The binder covers a largely helical, hydrophobic surface on a Bacteroidota N-acetylglucosaminyldiphosphoundecaprenol N-acetyl-beta-D-mannosaminyltransferase. Aromatic and aliphatic side chains line this surface, interspersed with charged residues and exposed loop backbone. The binder is a 65-residue, three-helix miniprotein. All structures and binding effects described here are computed, and none is measured.

Target sequence: MTIQILGIQFFKGKTEEVFTFLKNKGGLLTVPAAPALVTIAHDKEYYDALLESDIVIPDSGYMILIWNTFFKSKINKISGLEFINFFVENINKFKDDTFFLVNPSDVDGKINKDFLNSKGLKIEEKDIYTAPFYNGDVRDTKLLTLIEAQKPKWIFINIGGGTQEKLGLFLKHKLSYSPAILCTGAALAFKTGRQVNMPGWVDYIYMGWLLRCISNPKVFIPRYFSGFKLLNMILINKSNKVTVNN

Starting binder sequence: QSIRYRFLLLEALFEVHFFEELDEELGDRVFDIFQAFLDSGDITEEKLIELIRRIDEEFAKYASQ

A model of the two together, with the target as the first chain:
């Protein structure tokens, strides 16, 4: 069961239902955050990846609260972190499955491998891949060949939001079989301690929004504008697909 | 709805936006608080003031860790 927001079919069920589906059917899973959703009118390839996902996790509490407030509904939130936590807590259900990790660096690949193996998996050096800098073109035929030869059941893509979803869709389109392709890199990075650096504006967060804008307008005004933009997109488009700009 | 109501509602929504970008666990907690207020019935200006206070309180806990 899904709810359609901005043309995207967001999953309404429980986290365990997601894993049951992916284990049985495979498919592309994406977890769009609010900053990424703001970009869909100007990033057709990213929007297509969300539209063609088999499961889209409703990760943005901000998006959900806009919807629940103005459309009198109660959509439950599933965060990417909750998703990864469920996987780890239930690792015994997955220990006999095969895995493949796509990472942004050799260091991240080792960290992700060691983390998952500490939880009971058996990920080897042949099961990790360091992605090149794609520079807008995710058609990685080397990666495709490696995955096609090994046919792992689970593919974790942890190379950064936007690019990882485009790569996931490329793999979904080109692979001869239906693995579970998980674009949950931000959540996995959180679990391994590879979080994005805390921005300097954390020092201002105790202030109200107006005082924050006055005190450091370069940091806060663009963020309020981004938040306002997503609010407007949802109120204007509702469930409908967003018109993609040329 | 009054201008003050709209201001308070936007403040609460934007705090969720900021906090979930800052930390996903904090974002989950403030989401639950906001949704509980929505579930409690009609949202008044007094409820919005209390909602913002509760969200700020969660941040204070987070910052003290």

Each step makes a pair of swaps in the baseline, the best design up to that point, so an outcome belongs to the pair. Swapped positions are always the binder's.

Step 1 combines F7G and E20T in helix 1. F7 rests against target W209, while E20 hydrogen-bonds to target S60 and the backbone of G61 and Y62. The pair is computed to be strongly unfavorable, and the baseline stands. No reliable bound arrangement emerges. Threonine is probably too short to reach the same backbone groups, and glycine both removes a ring and tends to destabilize helices.

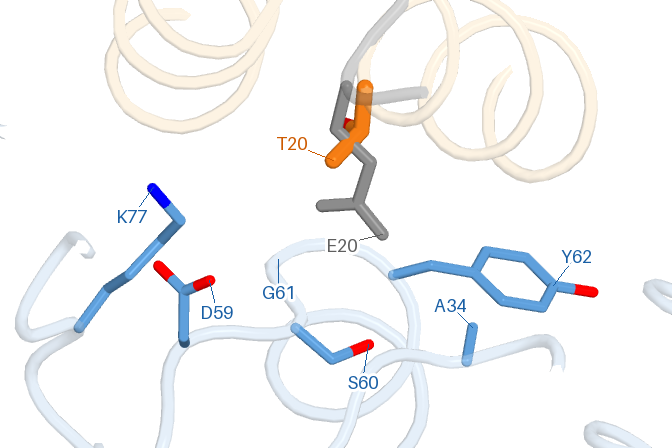
The E20T swap near target S60, G61 and Y62, with the old side chain in gray, the new one in orange and target residues in blue. These views use one predicted model apiece and draw its polar contacts as dashes; the text counts only contacts that most of the models share.

Step 2 makes F14M and E24R. F14 lies among target Y62, Y224, G227 and F228. E24, in helix 2, hydrogen-bonds to target S79 and the backbone of G80 and L81, but sits close to the like-charged D59. Computed binding goes down, and neither swap is kept. M14 retains the same neighbors, and R24 forms a salt bridge with target D59 and touches F190, giving up the glutamate's hydrogen bonds. The new charge pair may not repay that loss, or methionine may fit the aromatic site less well.

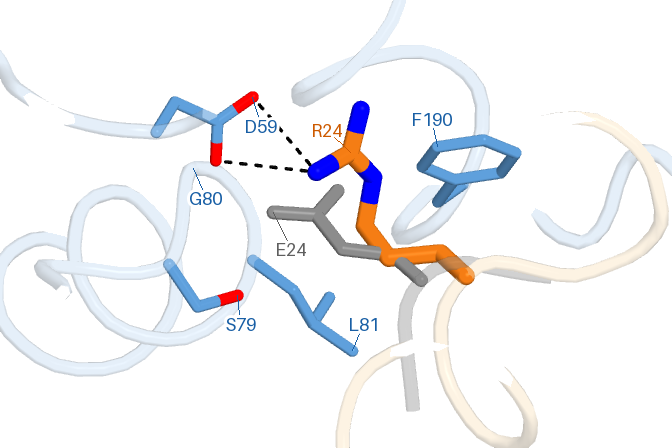
E24R beside target D59, S79, G80, L81 and F190.

In step 3 the swaps are F19M and L38Q. F19 has no consistent contact with the target, whereas L38 leans on target N68 and T69. This variant is predicted to bind far more weakly and is set aside. Its position on the target is uncertain, so contacts cannot explain the result. Glutamine may spoil a nonpolar contact, or F19 may help support the binder's own fold.

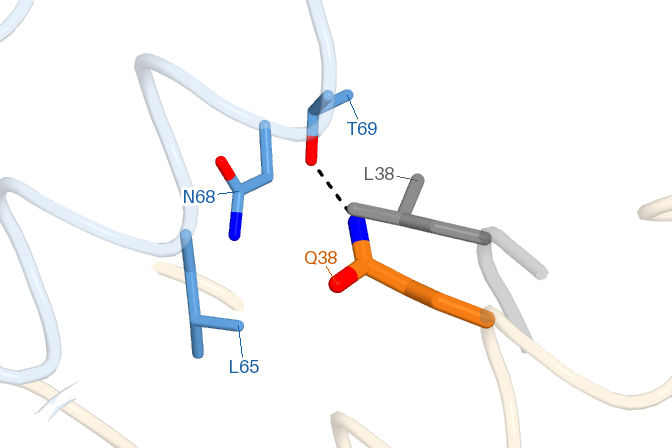
L38Q with target L65, N68 and T69.

Step 4 pairs L13K with E20Q. L13 sits against target Y62 and L65, and E20 holds the S60 to Y62 segment. The swaps are predicted to weaken binding greatly and are dropped. The complex cannot be modelled with confidence. Lysine would bring a charge onto a hydrophobic patch, while glutamine keeps the reach of glutamate but lacks the negative charge that suits backbone NH groups.

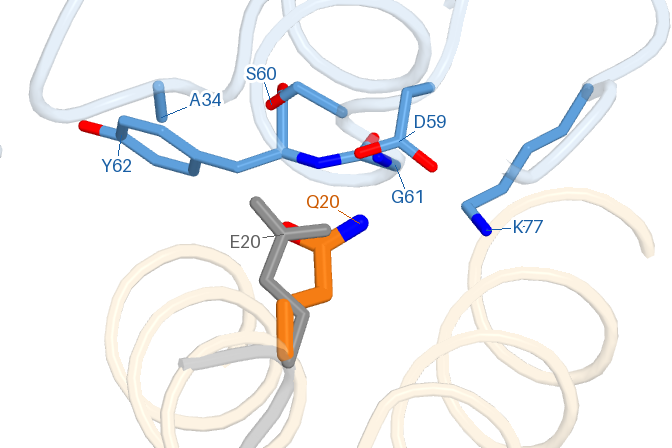
E20Q, with the variant laid onto the earlier design's pose, near target S60, G61 and Y62.

Step 5 tests L13M and F31Y. L13 touches target Y62 and L65, and F31 in helix 2 nestles among target G61, I64, L65 and K77. Computed binding goes down sharply, leaving the baseline as it is. M13 keeps Y62 but trades L65 for I66 and F70, and Y31 has the same neighbors with no hydrogen bond to the target for its hydroxyl. Binder V16 and E20 also stop packing against target Y62, which suggests a disturbed fit around that ring.

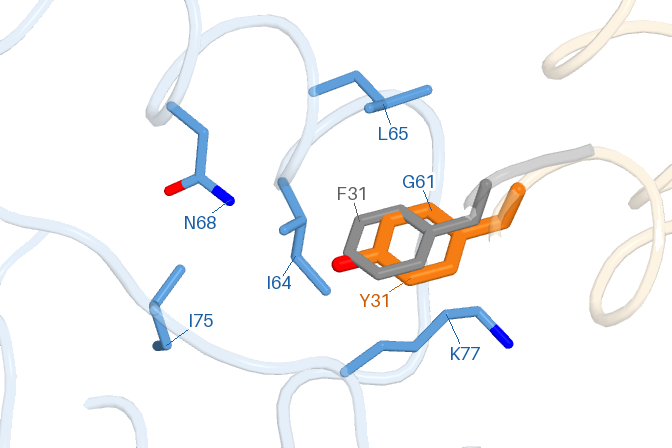
F31Y among target G61, I64, L65 and K77.

Step 6 introduces L13I and E24D, replacing the leucine on target Y62 and L65 and the glutamate bonded to the S79 to L81 stretch. The combination is computed to be highly unfavorable and is discarded. No dependable binding mode is found. Isoleucine branches closer to the backbone and suits a helix less well than leucine. Aspartate has a shorter reach and keeps the negative charge near target D59. Either could matter, modest as both changes look.

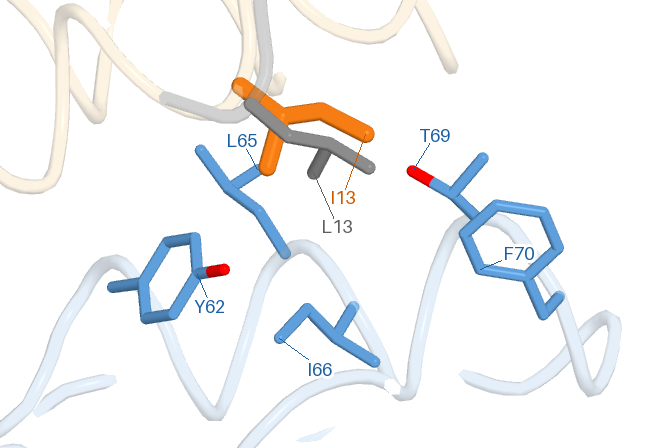
L13I near target Y62, L65, I66, T69 and F70.

Step 7 makes F18L and A60I. F18 contacts target W201, F220, R223 and Y224, while A60 in helix 3 only grazes target Y206. The variant is predicted to bind more tightly and becomes the baseline, carrying both swaps forward. L18 stays against W201 and F220, I60 now packs against Y206, and binder F59 picks up target V202. The larger side chain at 60 plausibly fills a gap beside the tyrosine, and a full aromatic ring appears dispensable at 18.

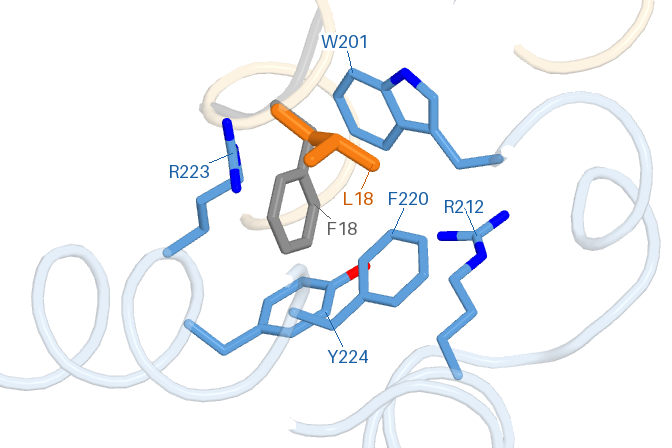
F18L with target W201, F220, R223 and Y224.

Step 8 combines L9R and F14Y. L9 covers target T69 and F70, and F14 occupies the site formed by target Y62, Y224, G227 and F228. Computed binding goes down steeply, so the baseline is retained. The variant has no trustworthy placement on the target. Both swaps put polar groups into mainly nonpolar surroundings, where shedding water is likely to be costly.

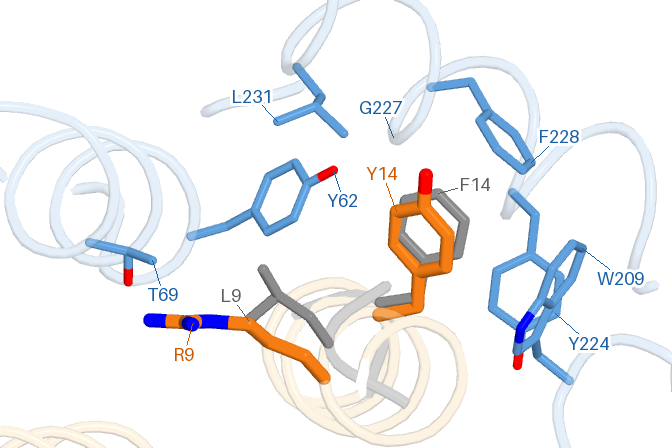
F14Y and L9R with target Y62, T69, Y224, G227 and F228.

In step 9 the swaps are E24Y and D56Q. In this baseline E24 touches target L81 and hydrogen-bonds to its backbone, still close to D59. D56, in helix 3, makes only marginal contact with target I205. The pair is predicted to strengthen binding, and both swaps enter the baseline. Y24 hydrogen-bonds to target D59 and the G80 backbone, and its ring lies against L81, A186, A187 and F190. Q56 reaches the backbone of I205 with a hydrogen bond. Tyrosine likely helps by removing the charge repulsion while filling a hydrophobic hollow, a fit that neither arginine nor aspartate offers, though Q56 may share the credit.

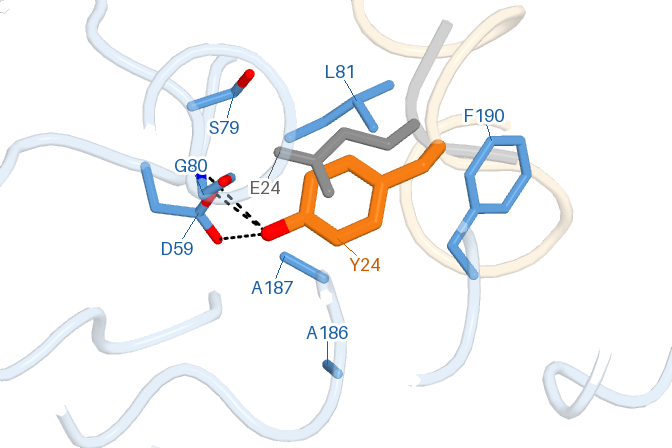
E24Y among target D59, G80, L81, A186, A187 and F190.

Step 10 pairs L22V with F34Y. L22 rests on target W201, and F34 on target L65. The result is computed to be unfavorable and is not adopted. Both contacts persist, and Y34 adds a hydrogen bond to target T69. Elsewhere, binder H17 loses its hydrogen bond to target S226, and Y24 loses its bond to the G80 backbone. A small shift in the binder's seating may cost more than the new bond provides.

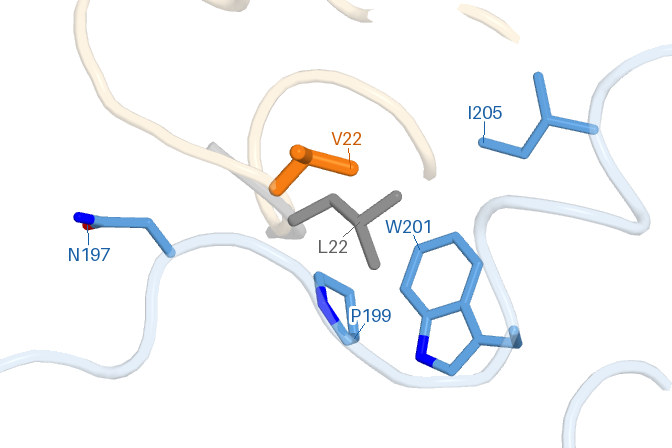
L22V near target N197, P199, W201 and I205.

Step 11 makes I3P and F31Y. I3 has no lasting target contact, and F31 sits among target G61, I64, L65 and K77. This design is predicted to bind more weakly, and the baseline holds. P3 also stays clear of the target. Y31 now hydrogen-bonds to the K77 backbone, but binder H17 loses its bond to target S226 and E21 stops packing against R223. Proline may disturb the start of helix 1, although the weaker predictions for both Y31 variants hint that this site prefers phenylalanine.

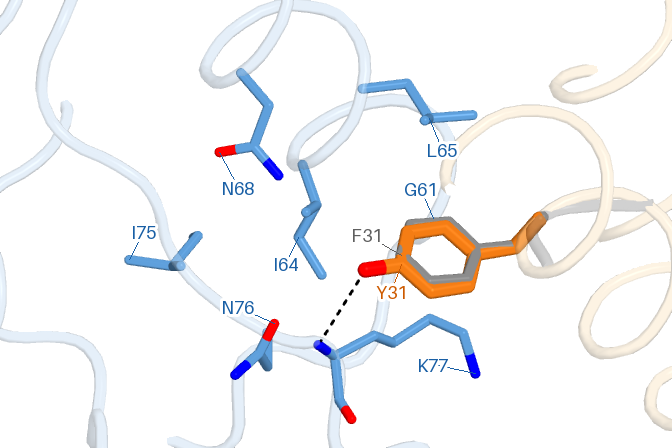
F31Y with target G61, I64, L65, N68 and K77.

Step 12 tests H17F and L22Q. H17 touches target Y62 and G227 and hydrogen-bonds to S226 and the backbone of R223 and G227, while L22 lies on target W201. Computed binding goes down, and both swaps are left behind. F17 contacts target A34, Y62, R223, S226 and G227, but its ring cannot form the histidine's hydrogen bonds. Q22 touches target P199 and W201 with a more polar side chain. Broader packing apparently fails to offset these mismatches in polarity.

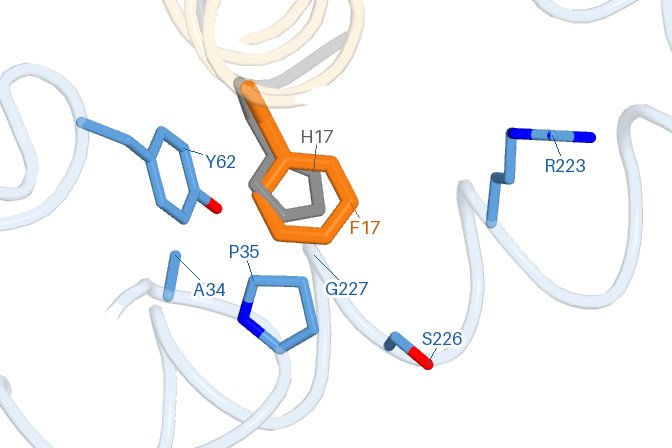
H17F among target A34, Y62, R223, S226 and G227.

Step 13 introduces L9V and F14W, at the leucine covering target T69 and F70 and the phenylalanine among Y62, Y224, G227 and F228. The swaps are predicted to weaken binding substantially and are not retained. V9 scarcely reaches its former partners. W14 gains a hydrogen bond to target Y62 but loses G227, and binder V16 comes away from Y62. Valine seems too short for its patch, and tryptophan may be too bulky for its own.

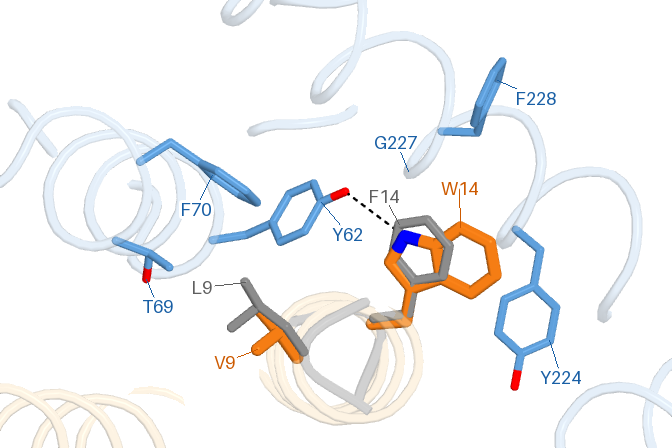
F14W and L9V with target Y62, T69, F70, Y224, G227 and F228.

Step 14 combines E15A and F34Y. E15 forms a salt bridge with target R212, and F34 touches target L65. The variant is computed to be very unfavorable, so the baseline is unchanged. A15 makes no stable target contact, while Y34 again bonds to T69. The drop is larger than when F34Y accompanies L22V, which points to the lost salt bridge without isolating it.

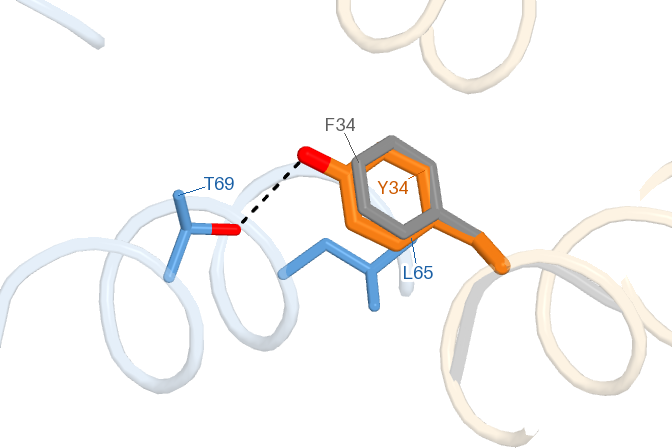
F34Y beside target L65 and T69.

Step 15 makes Y24F and I60N. Y24 hydrogen-bonds to target D59 and G80 from within its hollow, and I60 lies against target I205 and Y206. Predicted binding is weaker, and the baseline stays. F24 keeps L81, A186, A187 and F190 but loses both hydrogen bonds, and N60 only brushes Y206. The tyrosine hydroxyl, the isoleucine's nonpolar bulk or both therefore seem to contribute.

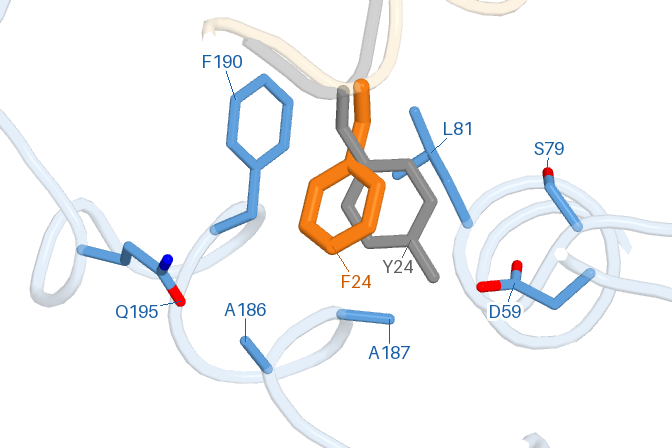
Y24F with target D59, L81, A186, A187 and F190.

The best design overall is the one from step 9, carrying F18L, E24Y, D56Q and A60I. It is predicted to bind far more tightly than the starting design, with a confidently modelled interface.

Final binder sequence: QSIRYRFLLLEALFEVHLFEELDYELGDRVFDIFQAFLDSGDITEEKLIELIRRIQEEFIKYASQ

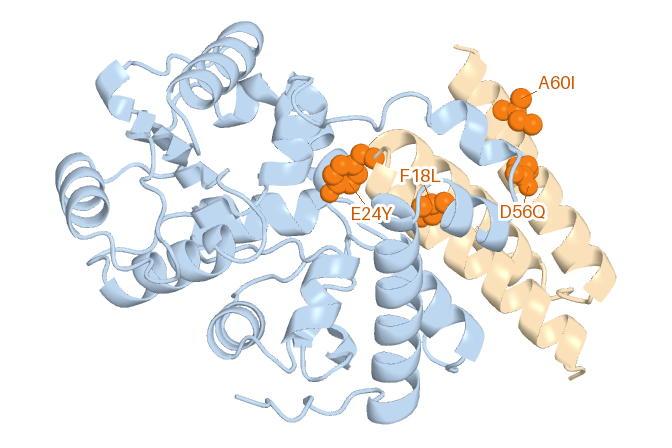
The whole final complex, with the target in pale blue, the binder in pale orange and the side chains that differ from the start as orange spheres.

Since swaps always come in pairs, preferences at single positions remain inferences. The predictions favor a closely fitted nonpolar center, with binder L9, L13, F14, F31 and F34 covering target Y62, L65, F70 and the Y224 to F228 stretch. Leucine serves at binder position 18, by target F220, and at 22, by W201, while isoleucine suits position 60 against I205 and Y206. Position 24 favors tyrosine, which offers both a ring for the hollow by target L81 and F190 and a hydroxyl for D59.

The favored polar anchors are binder E20 at target S60 to Y62, E15 at R212, H17 at S226 and the nearby backbone, and Q56 at the I205 backbone. The predictions argue against removing these anchors, leaving a negative charge beside target D59, changing the shape of the central hydrophobic side chains, or adding charges and hydroxyls to them, even where a new hydrogen bond forms.